# Nanobody variants against an archaeal molybdopterin synthase sulfur carrier subunit

The target was the molybdopterin synthase sulfur carrier subunit from Archaea.

Target sequence: MLVVFRAYGPVRDAVGAKTVERELPPDATLEDLLAELLAEHPDLADLLYADGDLGDAVSLTVDGVSVSRLDGLETTLSPGDEVRAAPPIHGG

Starting nanobody (VHH) sequence: EVQLVESGGGLVQPGRSLTLSCAASGFTSSDYLMGWYRQAPGKQRELVAAIFKEMTLYADSVKGRFTISRDNAKNSIYLQMNSLRPEDTALYYCAAWRMFTGVPYWGQGTQVTVSS

All structures were computer models, and every effect on binding was predicted from them rather than measured.

1. When W97L, T101F and P104W were introduced into the starting design, predicted binding improved greatly. All three lay in the binder's CDR3. Pro104 had made no steady contact, whereas Trp104 lay against target Pro42 and hydrogen-bonded to its backbone, which a proline side chain cannot do. Leu97 kept the old tryptophan's contact with target Leu38 but not with Pro42, and Phe101 only grazed target Tyr49 and Gly52. Trp104 offered a plausible source of the gain, although no mutation was tested alone. This variant became the template.

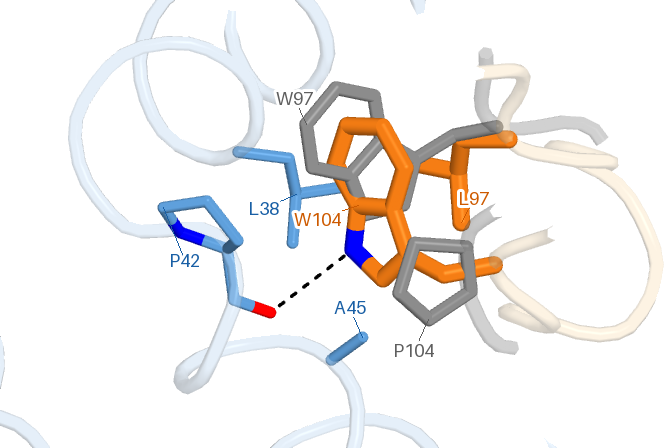
W97L and P104W near target Leu38, Pro42 and Ala45, with old side chains in gray, new ones in orange and target residues in blue. These views use one predicted model apiece and draw its polar contacts as dashes; the text goes by what most predictions agree on, which may be fewer bonds.

2. Variant L97E had lower predicted affinity than the template. Binder Leu97 had rested on target Leu38, and Glu97 kept that contact while also reaching target Ala45. The likely cost was placing a carboxylate against nonpolar side chains, where it would shed water without gaining a charged partner. The template kept Leu97.

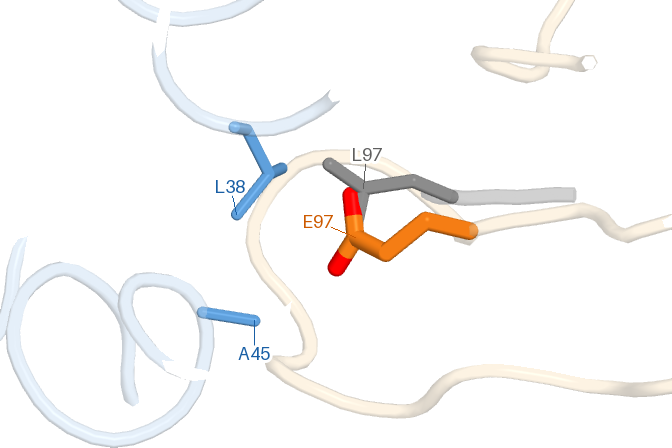
L97E beside target Leu38 and Ala45.

3. M55V and F100P together made predicted binding weaker. In CDR2, Met55 had lain on Ala35 and Glu36 of the target helix, but the shorter Val55 touched target Pro25 instead. In CDR3, Pro100 met target Leu73 and made a backbone hydrogen bond to target Tyr49, while binder Met99 lost its own bond to that tyrosine and its contact with target Leu34. Either mutation could have been responsible, and neither was kept.

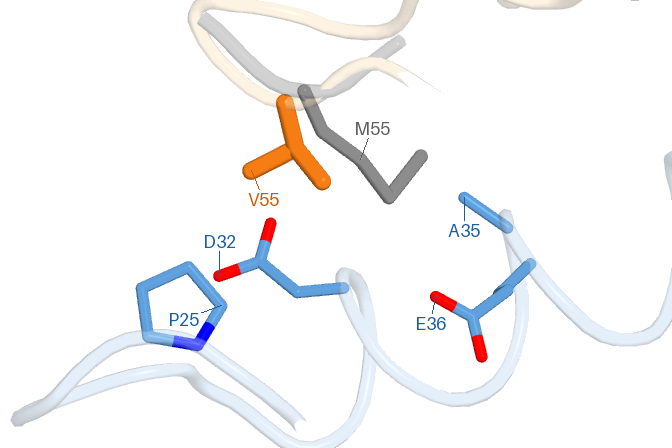
M55V with target Pro25, Asp32, Ala35 and Glu36.

4. With L33W, F52S and L97F in the template, modelled binding declined sharply. Trp33 in CDR1 retained target Ala35 and Ala39 but lost Leu38. Ser52 in CDR2 gave up the phenyl ring's packing against target Glu31 and Ala35, and neighboring binder Lys53 lost its salt bridges to target Glu31 and Asp32. Phe97 extended to target Ala45 and Tyr49, but this apparently could not offset a looser hold on the helix. The template was unchanged.

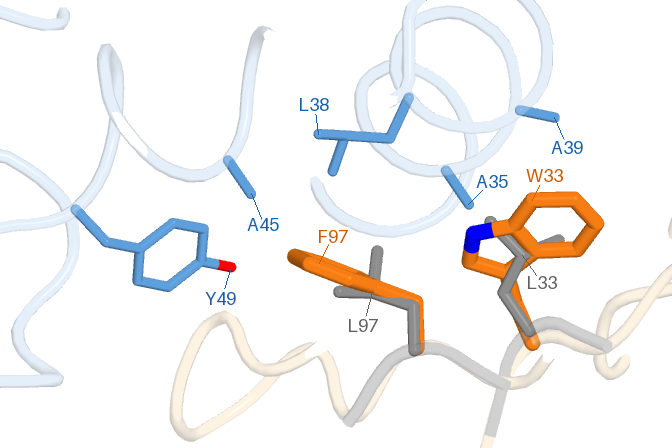
L33W and L97F with target Ala35, Leu38, Ala39, Ala45 and Tyr49.

5. The variant carrying F52L and G102A had much lower computed affinity than the template. Binder Leu52 reached target Ala35 but no longer Glu31, and binder Lys53 lost its salt bridge to target Asp32. In CDR3, Ala102 pressed on target Ala45 and Tyr49, which glycine had only brushed, and binder Met99 lost its hydrogen bond to that tyrosine. The missing ring and the added methyl group may each have unsettled their neighbors. Neither mutation was carried forward.

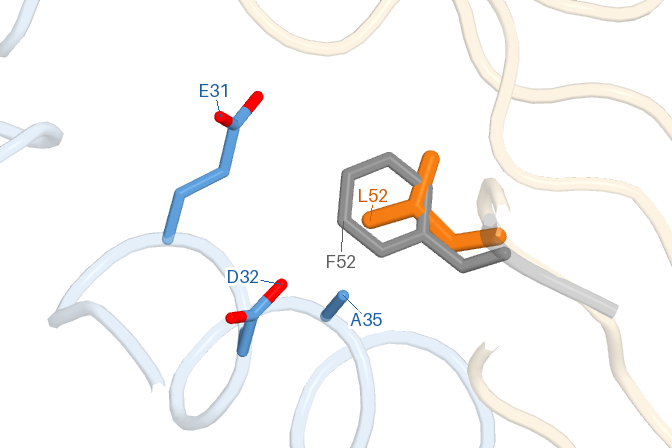
F52L near target Glu31, Asp32 and Ala35.

6. M99D with F101Y weakened predicted binding. Binder Met99 had nestled among target Glu31, Leu34, Ala35 and Leu38, with its backbone hydrogen-bonded to target Tyr49. Asp99 held no steady contact, as might be expected of a short, acidic side chain facing a largely nonpolar patch beside a glutamate. Binder Tyr101 settled against target Gly52. The contacts pointed to position 99, though the mutations were not separated, and both were dropped.

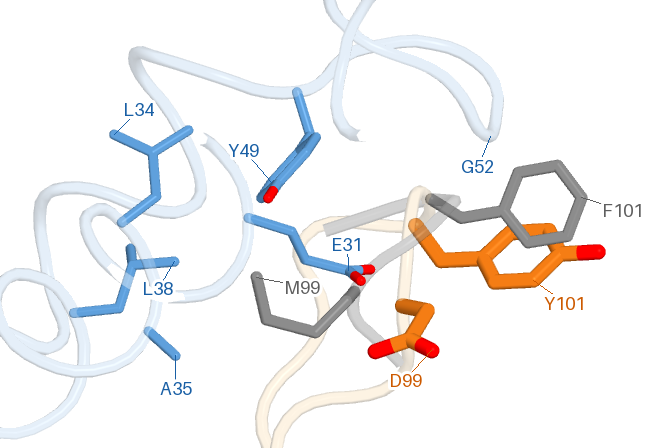
M99D and F101Y with target Glu31, Leu34, Ala35, Leu38, Tyr49 and Gly52.

7. When M99R alone was introduced, predicted binding declined. Binder Arg99 formed a salt bridge with target Glu31 but lost methionine's contacts with target Leu34, Ala35 and Leu38, along with the backbone hydrogen bond to Tyr49. A charge pair at the edge of this patch seemed a poor exchange for nonpolar packing within it. The template kept Met99.

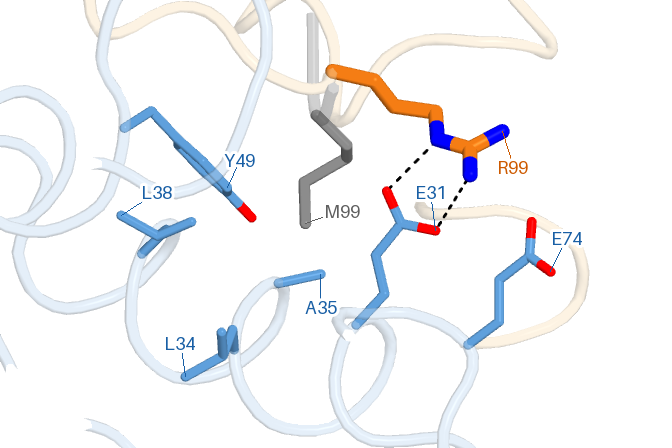
M99R with target Glu31, Leu34, Ala35, Leu38 and Tyr49.

8. Variant F100S showed higher predicted affinity than the template. Phe100 in CDR3 had only skimmed the target loop residues Tyr49 and Leu73, and Ser100 made similarly faint contact with these and with target Gly52. The contacts did not explain the gain. Possibly a small polar residue suited this position better than a large ring with little to rest on. The variant became the template.

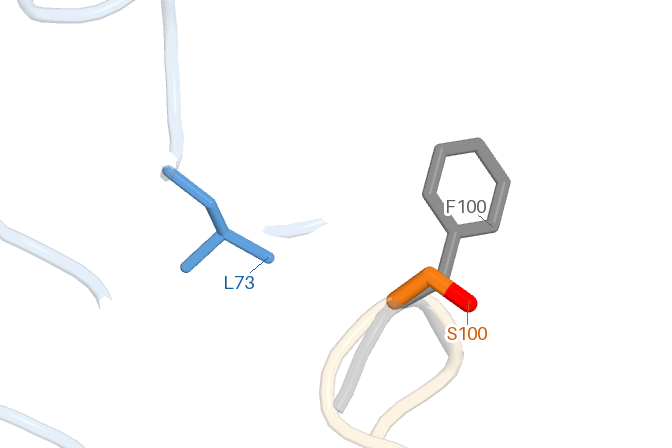
F100S near target Leu73.

9. M99Y made modelled binding much weaker. Binder Tyr99 touched target Glu31, Leu38 and Tyr49, but the contacts with target Leu34 and Ala35 and the backbone hydrogen bond to Tyr49 disappeared. The rigid ring probably could not follow the surface as flexible methionine had. A new backbone hydrogen bond between binder Ser100 and target Asp53 did not compensate, and Met99 stayed.

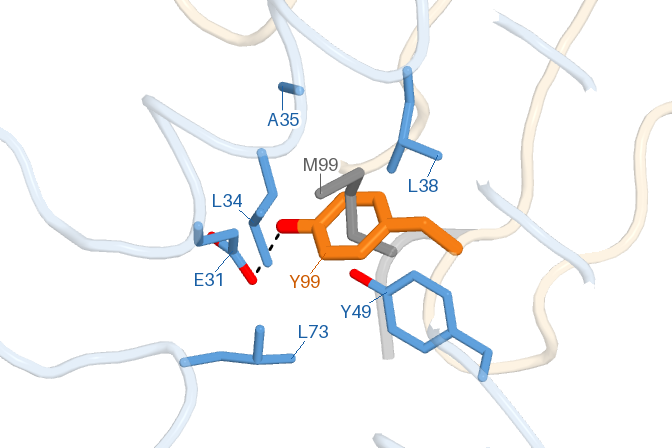
M99Y among target Glu31, Leu34, Ala35, Leu38, Tyr49 and Leu73.

10. With M55R in the template, predicted binding held about steady. Binder Met55 had lain against target Ala35 and Glu36, whereas Arg55 formed a salt bridge with that glutamate and touched target Pro25. The new charge pair may have roughly balanced the lost packing, suggesting that this CDR2 position could use either kind of long side chain. The template retained Met55.

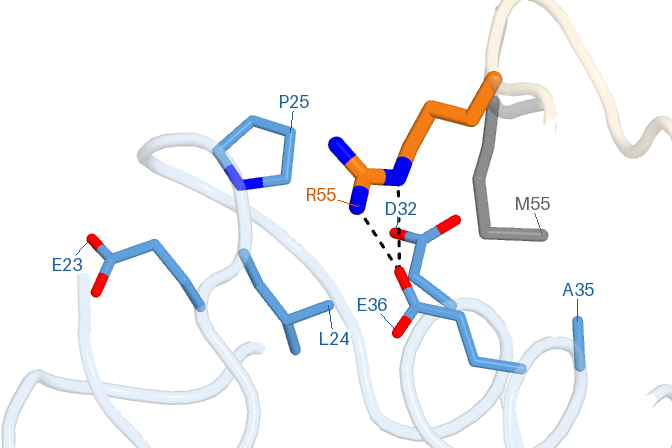
M55R with target Pro25, Asp32, Ala35 and Glu36.

11. Variant G102T had far lower predicted affinity than the template. Binder Gly102 had sat just within reach of target Ala45 and Tyr49, and Thr102 pressed against the tyrosine. Binder Leu97 and Trp104 also gained contacts, with target Ala45 and Leu38 respectively, so the amount of contact did not account for the result. CDR3 may have needed glycine's small size or backbone freedom here. Gly102 was kept.

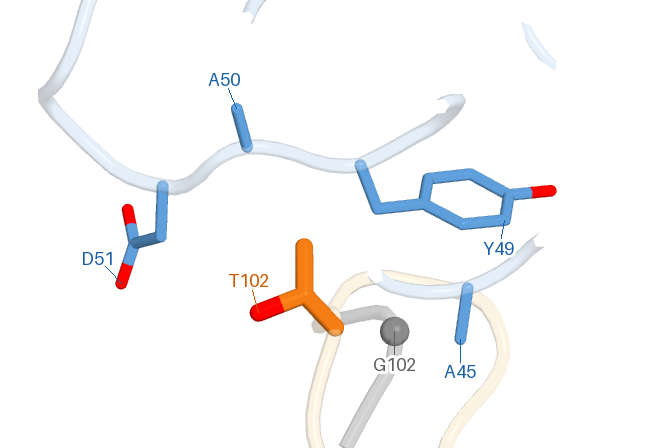
G102T beside target Ala45, Tyr49, Ala50 and Asp51.

12. K53R made little difference to predicted binding. Like the lysine it replaced, Arg53 in CDR2 formed salt bridges with target Glu31 and Asp32. This acidic end of the helix appeared to accept either long, positively charged side chain. The template kept Lys53.

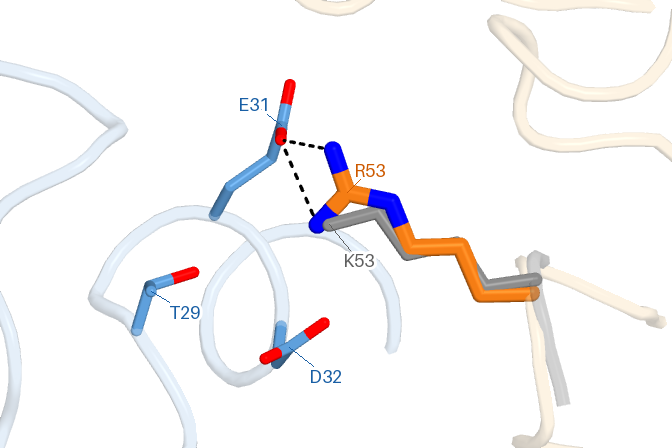
K53R near target Thr29, Glu31 and Asp32.

13. When L57G and L97K were introduced, computed binding fell steeply. In the template, Leu57 in CDR2 had rested on target Glu36, and Leu97 in CDR3 on target Leu38. The variant could not be placed reliably on the target, so its contacts were unknown. Removing one leucine side chain and putting a charge in place of the other could both have been costly. The mutations were discarded.

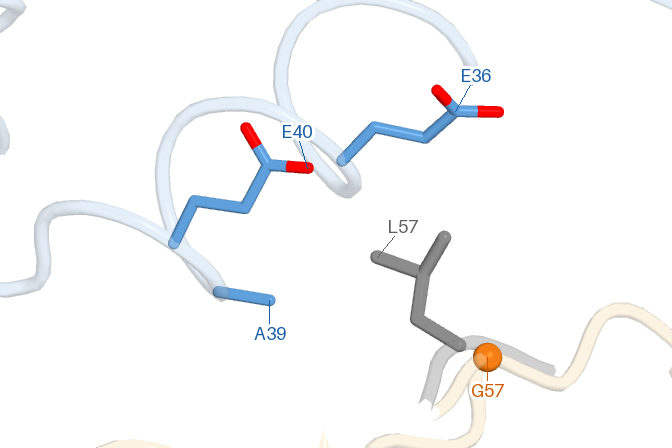
L57G with target Glu36, Ala39 and Glu40, shown with the variant laid onto the template's pose.

14. The variant combining K53R, L97F and S100P had much lower predicted affinity. Binder Arg53 preserved the salt bridges, Phe97 touched target Ala45 as well as Leu38, and Pro100 leaned on target Leu73. Binder Met99 lost its backbone hydrogen bond to target Tyr49, as it had beside proline in variant 3. Since K53R alone had been neutral, the bulkier Phe97 or the backbone restriction of Pro100 was the likelier cause. The template stayed as it was.

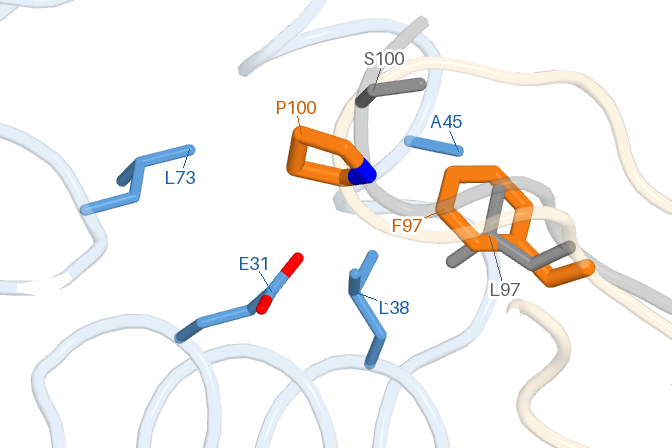
L97F and S100P with target Glu31, Leu38, Ala45 and Leu73.

15. S29V and F101T together made predicted binding stronger. Position 29 in CDR1 had no lasting target contact as either serine or valine. Binder Phe101 had lain against target Gly52, whereas Thr101, the starting residue, only grazed target Tyr49 and Gly52. These contacts left the gain unexplained, and neither mutation could be credited alone. Both were carried into the template.

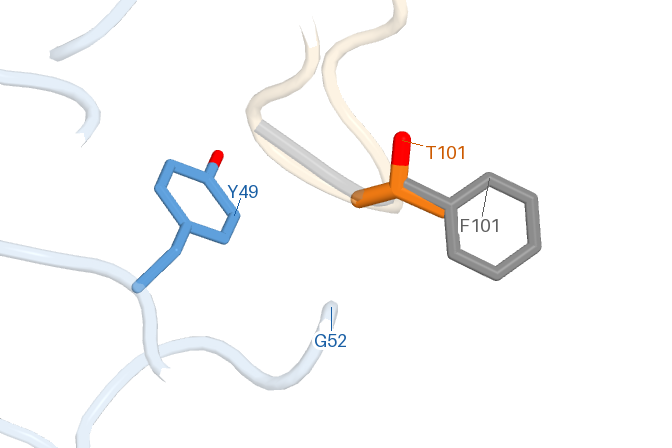
F101T near target Tyr49 and Gly52.

16. With M99W in the template, predicted binding declined greatly. Binder Trp99 kept the contacts with target Glu31, Leu34, Ala35 and Leu38 and the backbone hydrogen bond to Tyr49. It added a hydrogen bond to target Glu31 and touched target Leu54 in place of Leu73. Nothing in these contacts clearly explained so large a loss, though the bulky indole may have fitted only with strain. Met99 was retained.

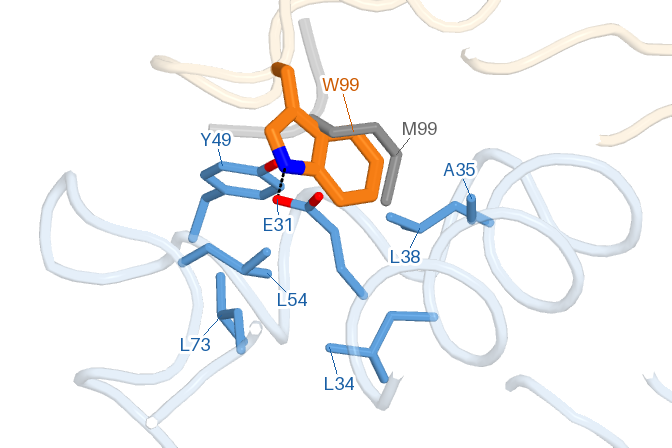
M99W among target Glu31, Leu34, Ala35, Leu38, Tyr49, Leu54 and Leu73.

17. The variant with L33F and G102S had far lower modelled affinity than the template. Like tryptophan before it, binder Phe33 kept target Ala35 and Ala39 but lost Leu38, suggesting that a flat ring matched this helix face less well than leucine. Binder Ser102 pressed on target Ala45 and Tyr49, again putting a side chain where glycine had none. Either change may have contributed, and neither was kept.

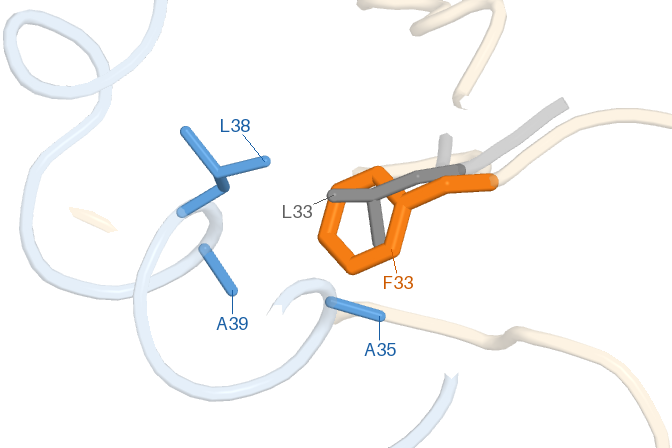
L33F beside target Ala35, Leu38 and Ala39.

18. L33E with G102A made predicted binding weaker. Binder Glu33 held on to target Ala35 but lost Leu38 and Ala39, consistent with a charge being ill suited to that nonpolar surface. Binder Ala102 again met target Ala45 and Tyr49, and binder Met55 shifted from target Ala35 and Glu36 to Pro25 and Asp32. The effects could not be separated, and the template was unchanged.

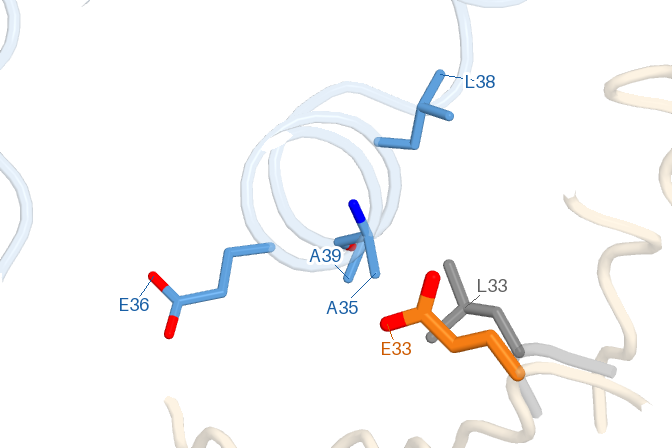
L33E with target Ala35, Glu36, Leu38 and Ala39.

19. When M99K was introduced, predicted binding dropped sharply. Binder Lys99 kept target Glu31 and Ala35 and the backbone hydrogen bond to Tyr49, but lost target Leu34, Leu38 and Leu73. The disturbance spread, with binder Leu33 losing target Leu38, and binder Phe52 and Lys53 losing target Glu31. Lysine is flexible like methionine, but its charged tip probably could not settle among the leucines. The template kept Met99.

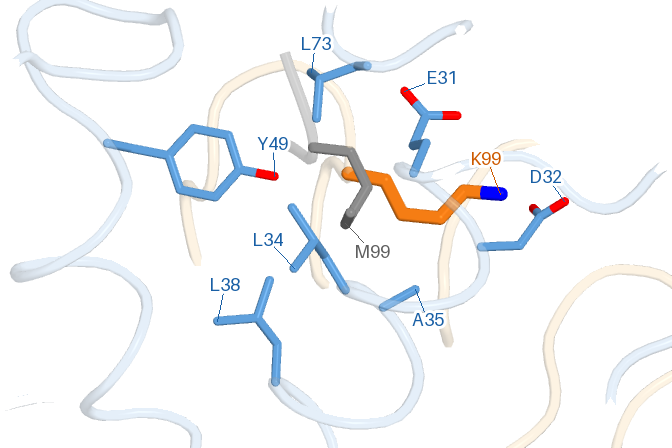
M99K with target Glu31, Asp32, Leu34, Ala35, Leu38, Tyr49 and Leu73.

The best design overall was variant 15, which was predicted to bind far better than the starting design and had a confidently modelled interface. It differed from the start by S29V, W97L, F100S and P104W.

Final sequence: EVQLVESGGGLVQPGRSLTLSCAASGFTVSDYLMGWYRQAPGKQRELVAAIFKEMTLYADSVKGRFTISRDNAKNSIYLQMNSLRPEDTALYYCAALRMSTGVWYWGQGTQVTVSS

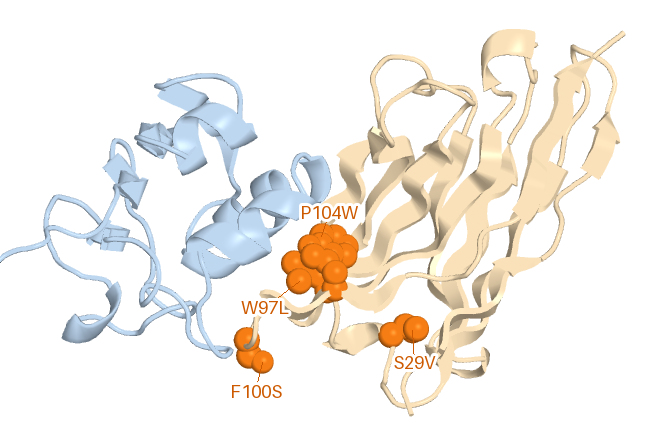
The whole final complex, with the target in pale blue, the binder in pale orange and side chains that differ from the start as orange spheres.

The predictions favored a binder that covered the nonpolar helix face formed by target Leu34, Ala35, Leu38 and Ala39 with medium-sized aliphatic side chains, namely binder Leu33, Leu97 and Met99. The evidence was strongest for Met99, which also hydrogen-bonded through its backbone to target Tyr49 and outranked every replacement tried. Variants that replaced any of these three with a charged or aromatic residue fared worse, although position 33 was never changed alone.

Around that core, the predictions favored a positive charge at binder position 53, either lysine or arginine, facing target Glu31 and Asp32. Methionine and arginine served about equally at binder position 55. Binder Phe52 and Leu57 appeared worth keeping against the helix, on the evidence of combined mutations only. Target Pro42 was met by the aromatic binder residues Tyr37, Trp104 and Trp106, with Tyr37 and Trp104 hydrogen-bonding to the target backbone, while framework Leu47 covered target Ala39 and Glu40.

Where CDR3 passed the target loop at Tyr49 and Gly52, the best model had small residues: binder Ser100, Thr101 and Gly102. The predictions argued against a side chain at position 102 and, less directly, against proline at 100. They also gave little reason to add bulk merely to gain contacts, since several variants that touched more of the target were predicted to bind less well.